# Interface mutations in a minibinder designed against RsmD

The target was 16S rRNA (guanine(966)-N(2))-methyltransferase RsmD.

Target sequence: MTRIVGGTLGGRRIAAPPGAGTRPTSDRVREALFSAVQAELDLDGARVADLYAGSGAVGLEALSRGAAHVLLVESDPRAARVIRENVAALRAAPAARLVTGKVATVLAAGPDGGPYDVVFADPPYAVPDGEITAMLAALVGGGWLAPDALVVVERSSRTGPVEWVEGVTGERSRRYGETTLWYGRRS

Starting minibinder: MKKYSVLLVDQIEAKENGKEILFLFYIVEDEDGKRYYFVLKNGKLILIKDKDAFFDKIDELVEKAGISATPPFTKEEAEEILKEVREILQ

This is the structural model for those sequences.
Amino acid sequence: MTRIVGGTLGGRRIAAPPGAGTRPTSDRVREALFSAVQAELDLDGARVADLYAGSGAVGLEALSRGAAHVLLVESDPRAARVIRENVAALRAAPAARLVTGKVATVLAAGPDGGPYDVVFADPPYAVPDGEITAMLAALVGGGWLAPDALVVVERSSRTGPVEWVEGVTGERSRRYGETTLWYGRRS
Amino acid sequence: MKKYSVLLVDQIEAKENGKEILFLFYIVEDEDGKRYYFVLKNGKLILIKDKDAFFDKIDELVEKAGISATPPFTKEEAEEILKEVREILQ
């Protein structure tokens, strides 16, 4: 069971995909993520994408904290069903928009409604580094990133650094036990 | 008159019997918090009484189509569908 940590929906419980147990460190990492993001930009009115959405927790947190639009991308039908239930329960539509499909396919189609101010990616740990680099290239090449957009990639701490691409400059990382958040910026 | 709200819309284009069909799936809630599940197909809004059947149909169509998306919808578009919802649920 996961919950929205801050913002107008703070304290609301959301469902997690099957196989998810207690996730107290996920709530703490999400709080730290949004503390870092909001130190750099105002989420009010922002367009936010959550590319490996899972339960939608990260994207829905952004909505709770003032984002005007959140794109939730999820390819797994069971996780997508959970997202639909969470969006309904939180009355987050139409500001929260779910697209079910692979990230590569969605990025190839281009951003609907314009570029994004913040992009989150928390791919499964098994996703190879080359696929992460390809995702970043597609974000740049497909016009997904607004000027000065922030890109945040979550990876296992056992995975090496994110290989940033031309058009996105790596700025820092923060380790939270077995997970590390890698921050980059549209340059 | 009982108040309803649209909680979610999901749009899928998929083939059925060789024809490309636009499906719109709605989750609607009444003022007492009870939820109702509808599909709009070929201009006809149909109540799906079983929640699991609703989501299973979405999953089936997404597998065929490879993608679905929550479309934007306006307050006016929501009110148009709720007019039909009230007629069906009365």

Nothing here rests on measurement; all structures and effects on binding were predicted.

## 1. S68M

Binder loop residue S68 hydrogen-bonded to target R84 and T100, and its backbone paired with that of T100. Predicted affinity after S68M was greatly reduced, so the starting sequence remained the working design. The variant could not be placed reliably on the target. Methionine is longer than serine and lacks its hydroxyl, which may have prevented the loop from approaching T100 closely.

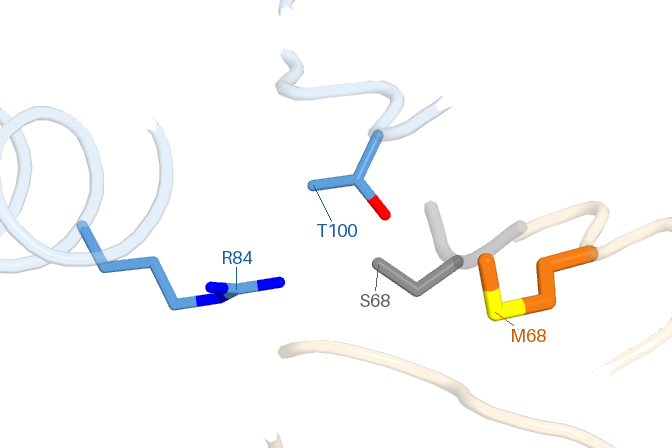
S68M overlaid on the earlier pose beside target R84 and T100, with the old side chain gray, the new one orange and target residues blue. Here and below, any dashes link polar atoms that lie close in one sampled model; a bond that most other predictions lack is treated as absent in the text.

## 2. S68V/T70Y

This variant replaced both S68 and binder T70, which lay against target R97 and hydrogen-bonded to R97 and L98. Compared with the working design, it was predicted to bind far more weakly and was dropped. No dependable complex emerged. Larger side chains may have disturbed the loop's pairing with the target strand, although the two effects were not separated.

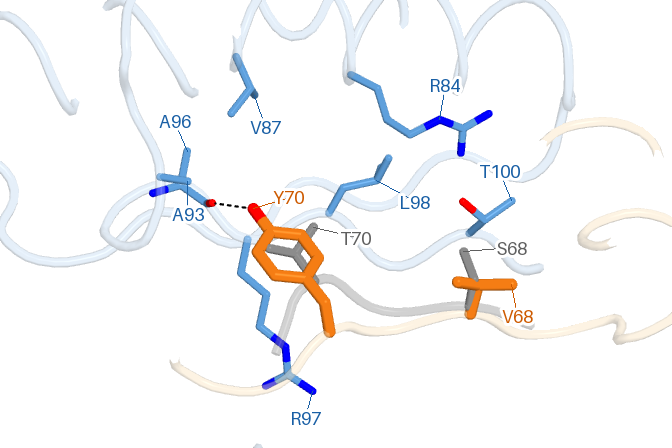
S68V/T70Y with nearby target residues, including R84, R97, L98 and T100.

## 3. G66Y/A69D

In the same binder loop, G66 only grazed target T100 and G101, and A69 lightly met R97, L98 and V99. G66Y/A69D was expected to lower affinity sharply and was not kept. Its binding geometry was uncertain. The loop may have needed the flexibility of glycine, or tolerated a charge poorly beside the target's hydrophobic strand residues.

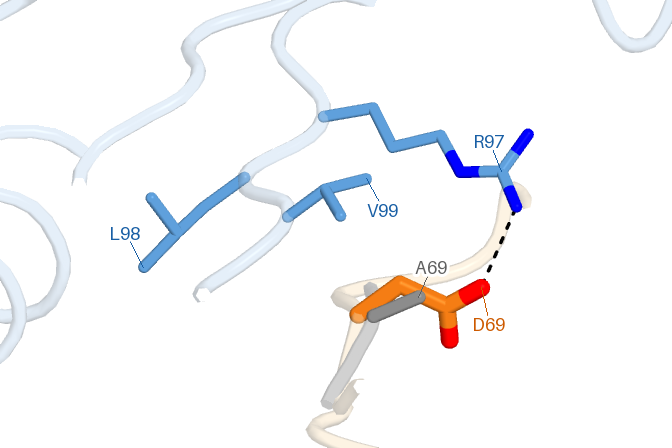
A69D beside target R97, L98 and V99.

## 4. K51N/F55D

On the binder's first helix, K51 formed a salt bridge with target E85, while F55 rested on R81, R84 and E85. Checked in silico, K51N/F55D looked like a major downgrade and was discarded. It had no trustworthy bound position. An ion pair and a broad packing surface were removed together, and either loss could have mattered.

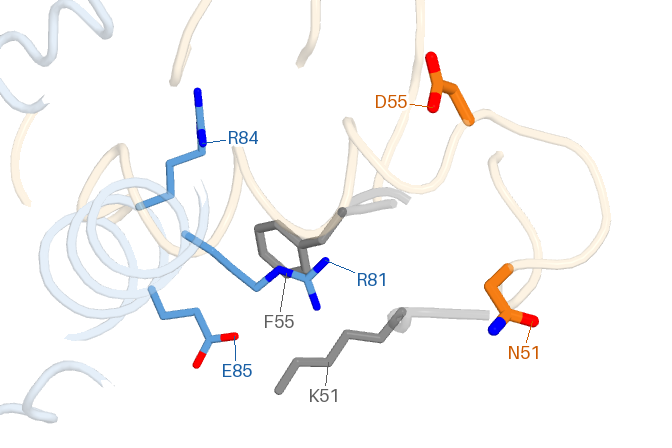
K51N/F55D overlaid on the earlier pose, with target R81, R84 and E85.

## 5. L7F/F73W

Binder L7, on the first strand, packed against target A88 and R91, and loop residue F73 against A93 and P94. Modelled affinity after L7F/F73W fell steeply, leaving the working design unchanged. New contacts could not be assigned. Both mutations added bulk, so crowding at either site was plausible.

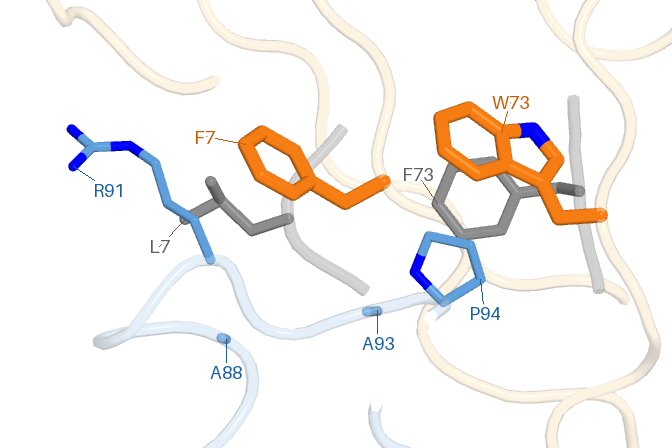
L7F/F73W with target A88, R91, A93 and P94.

## 6. D52A/F55I

Binder helix residue D52 had only marginal contact with target R81, whereas F55 covered R81, R84 and E85. Against the working design, D52A/F55I was computed to bind much more weakly and was set aside. Its placement was unresolved. Short, branched isoleucine may have reached the target helix poorly, and removing an acid near R81 may also have contributed.

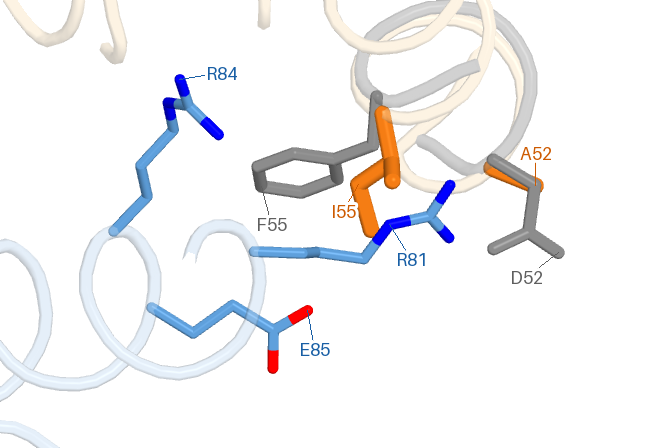
D52A/F55I overlaid on the earlier pose, with target R81, R84 and E85.

## 7. E29K/A69Q

E29, on the binder's second strand, made a salt bridge with target R91, and binder A69 skirted R97 to V99. E29K/A69Q was expected to weaken binding greatly and was rejected. No convincing interface was obtained. Lysine would probably repel R91, though the longer side chain at position 69 could also have interfered.

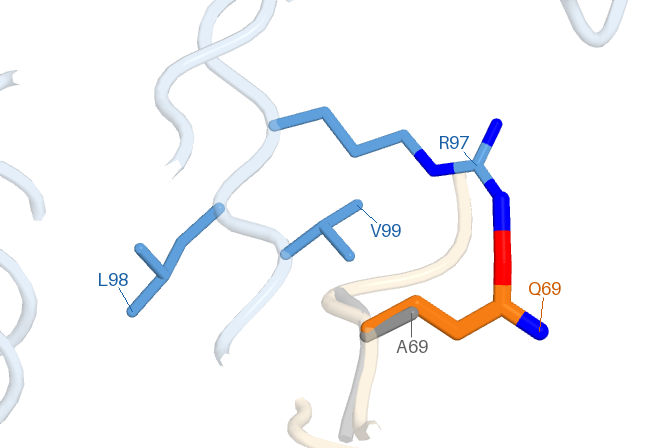
A69Q near target R97, L98 and V99.

## 8. L7M/T70D

Binder L7 contacted target A88 and R91, and T70 ran alongside R97 and L98. In silico, L7M/T70D appeared much poorer and was not retained. The complex was too uncertain to interpret. Aspartate might seem a natural partner for R97, but it favors extended backbones less than threonine does, which may have loosened the pairing; methionine's part was unknown.

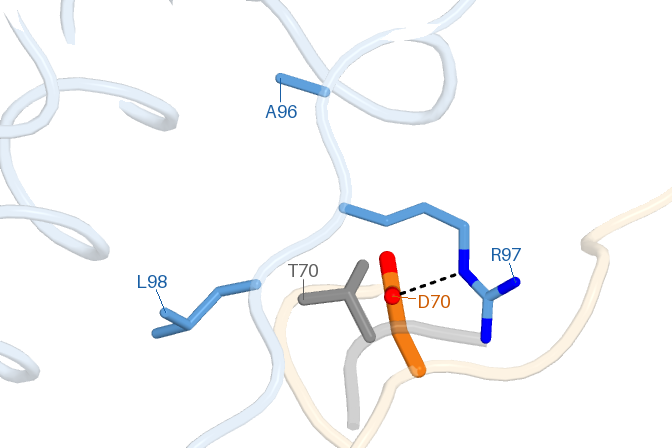
T70D beside target A96, R97 and L98.

## 9. K51V

This mutation changed only binder K51, the helix residue paired with target E85. Predicted affinity after K51V dropped markedly, and lysine was retained. No reliable arrangement was found. The exposed helical site may have suited a long, polar residue better than branched valine, so the loss need not have come from the salt bridge alone.

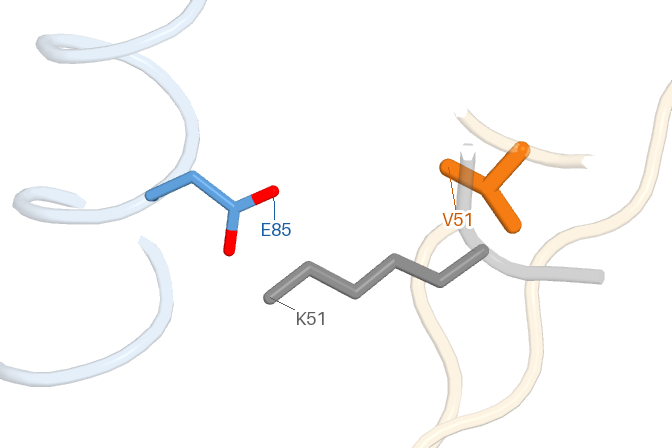
K51V with target E85.

## 10. R35Q/S68Y

R35, on the binder's third strand, brushed target A88 and A89, while S68 bonded to R84 and T100. Relative to the working design, R35Q/S68Y was predicted to bind far less tightly and was dropped. Its contacts remained undefined. As with methionine, excess bulk at position 68 was a likely cause, though R35Q was not tested alone.

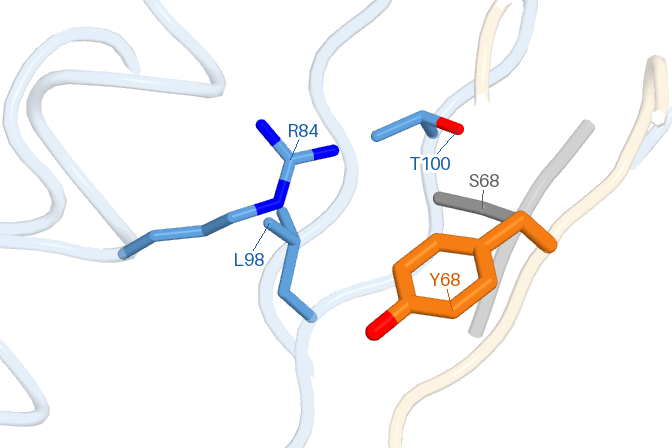
S68Y among target R84, L98 and T100.

## 11. D10S/I67V

Binder D10, on the first strand, formed a salt bridge with target R84, and loop residue I67 leaned on V99. D10S/I67V was expected to reduce affinity severely and was not adopted. The variant lacked a well-defined binding mode. Serine removed a charge and valine shortened a hydrophobic side chain, potentially weakening both contacts.

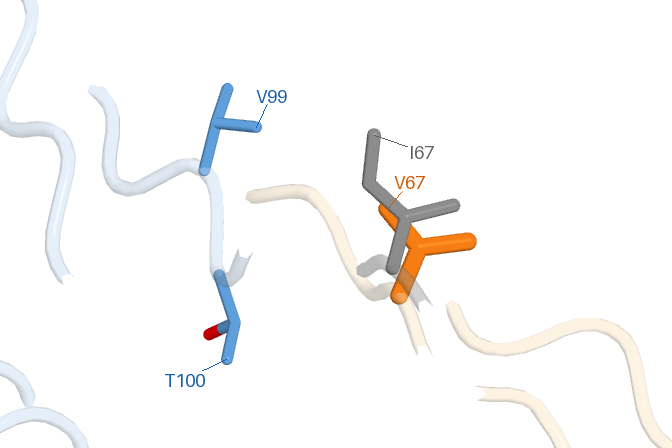
I67V beside target V99 and T100.

## 12. E29L/D56Y

Binder E29 and helix residue D56 formed salt bridges with target R91 and R81, respectively. Evaluated computationally, E29L/D56Y looked like a large step backward and was discarded. It could not be positioned with confidence. Exchanging two acids for uncharged residues probably eroded the match to this arginine-rich surface.

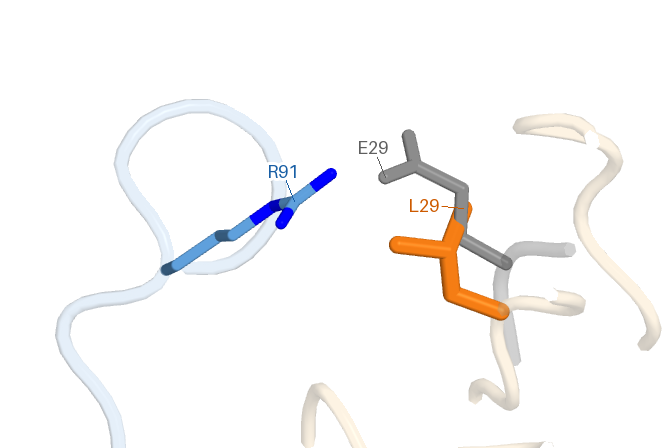
E29L with target R91.

## 13. E29N/V62I

Here the binder's partner for target R91 changed together with V62, a helix residue touching target T100. Computed affinity after E29N/V62I was much lower, so the starting sequence still stood. The structure offered no dependable contacts. Neutral asparagine could not preserve the salt bridge, and isoleucine may have crowded T100; either could have been responsible.

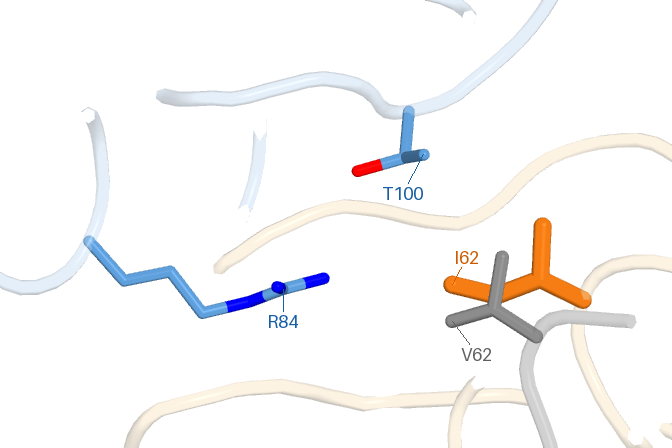
V62I near target R84 and T100.

## 14. R35Y/F55H

Binder R35 lay at the fringe of target A88 and A89, and F55 lay across R81, R84 and E85. Compared with the working design, R35Y/F55H was predicted to bind far more tightly and took its place.

Y35 packed against target A88, while H55 kept the contacts of phenylalanine and added hydrogen bonds to R84 and E85. Elsewhere, binder I27 met A88, and binder D59 gained contact with P77 and a salt bridge to R84. The binder's K51 lost its bridge to E85, and S68 its bond to R84. A polar ring plausibly suited the charged helix, and tyrosine may have covered A88 better, but neither mutation could be credited alone.

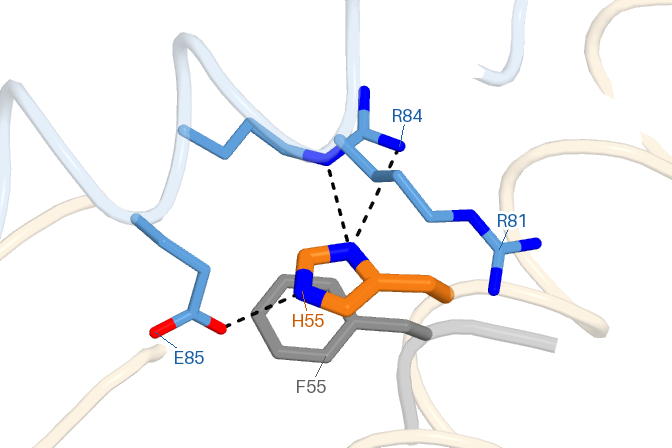
F55H against target R81, R84 and E85.

## 15. I67A/S68D

In the new working design, binder I67 touched target V99, and S68 hydrogen-bonded to T100, including backbone to backbone. I67A/S68D was expected to lower affinity greatly and was not carried forward.

A67 lost V99 and scarcely reached T100. D68 still contacted and hydrogen-bonded to T100, but the bond between the backbones was gone, and binder D59 no longer touched target P77. The remaining polar contacts apparently could not make up for the lost hydrophobic packing and backbone pairing.

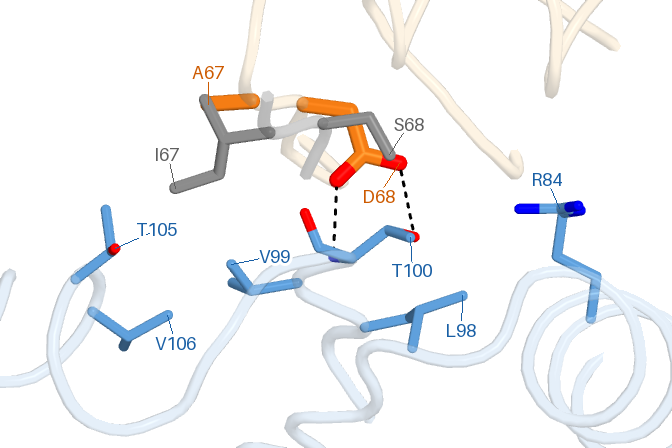
I67A/S68D with target residues including V99, T100, T105 and V106.

## 16. F73Y

Binder loop residue F73 rested against target P94. Checked in silico, F73Y looked like an upgrade and joined R35Y/F55H in the working design. Y73 retained the P94 contact, a pairing that commonly suits aromatic rings and proline. No new interaction appeared, so the contacts did not explain the gain.

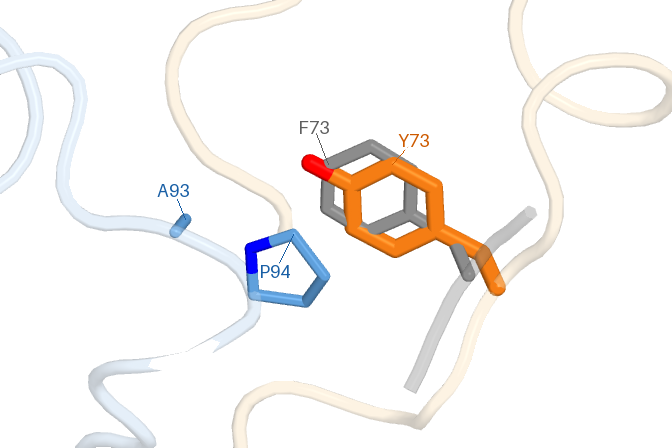
F73Y beside target A93 and P94.

## 17. S5T/H55E

S5, on the binder's first strand, only just reached target R91; H55 lay against R81, R84 and E85 and hydrogen-bonded to the latter two. Predicted affinity after S5T/H55E improved, and both mutations were kept.

T5 made no persistent target contact, while E55 packed against R81 and formed a salt bridge with R84. Binder K51 regained its bridge to E85, and I67 gained contact with target T105 and V106. Binder I27 parted from A88, D59 from P77, and Y37 lost a hydrogen bond to E85. Glutamate probably had the reach and charge to suit the arginines, although its effect was not isolated from S5T.

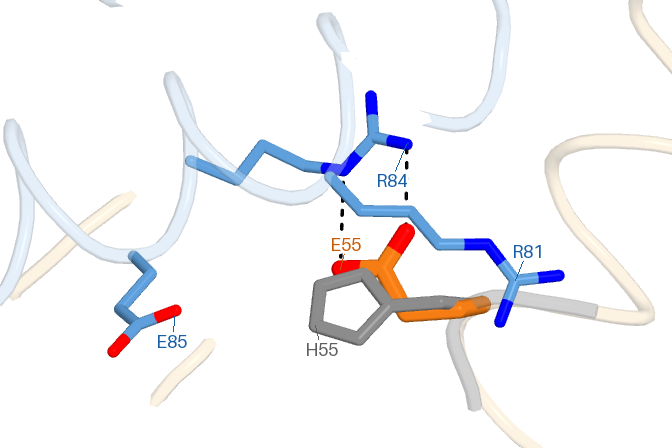
H55E against target R81, R84 and E85.

## The final design and what the predictions favored

The best design carried S5T/R35Y/F55E/F73Y and was predicted to bind far better than the starting sequence, with a confidently modelled interface.

Final sequence: MKKYTVLLVDQIEAKENGKEILFLFYIVEDEDGKYYYFVLKNGKLILIKDKDAFEDKIDELVEKAGISATPPYTKEEAEEILKEVREILQ

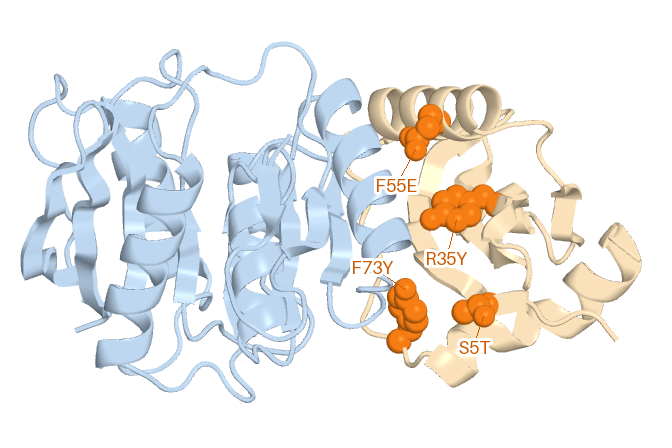
The final complex, with the target pale blue, the binder pale orange and side chains that differ from the start shown as orange spheres.

The predictions favored a binder that met the target's arginines with acids: D10 and E55 for R84, D56 and D59 for R81, and E29 for R91. Lysine at binder position 51 complemented target E85. Position 55 did best in variants with a polar side chain that could both pack and bond, namely histidine or glutamate. Variants with aspartate or isoleucine there fared poorly, though each carried a second mutation.

Along the target strand from R97 to T100, the favored binder loop kept G66 and A69 small, I67 large and hydrophobic, and S68 and T70 in place for backbone hydrogen bonding. Further packing came from binder L7, L8, Y35 and I58 against the target helix, V62 against T100, P72 against R97 and D112, and Y73 against P94. Tyrosine at position 73 was the only gain traced to a single mutation.

The predictions argued against enlarging S68 or placing valine at position 51. Less directly, since the evidence came from paired mutations, they also disfavored removing the arginine-facing acids, shortening I67, adding bulk or charge to the loop from 66 to 70, and enlarging L7 and F73 together.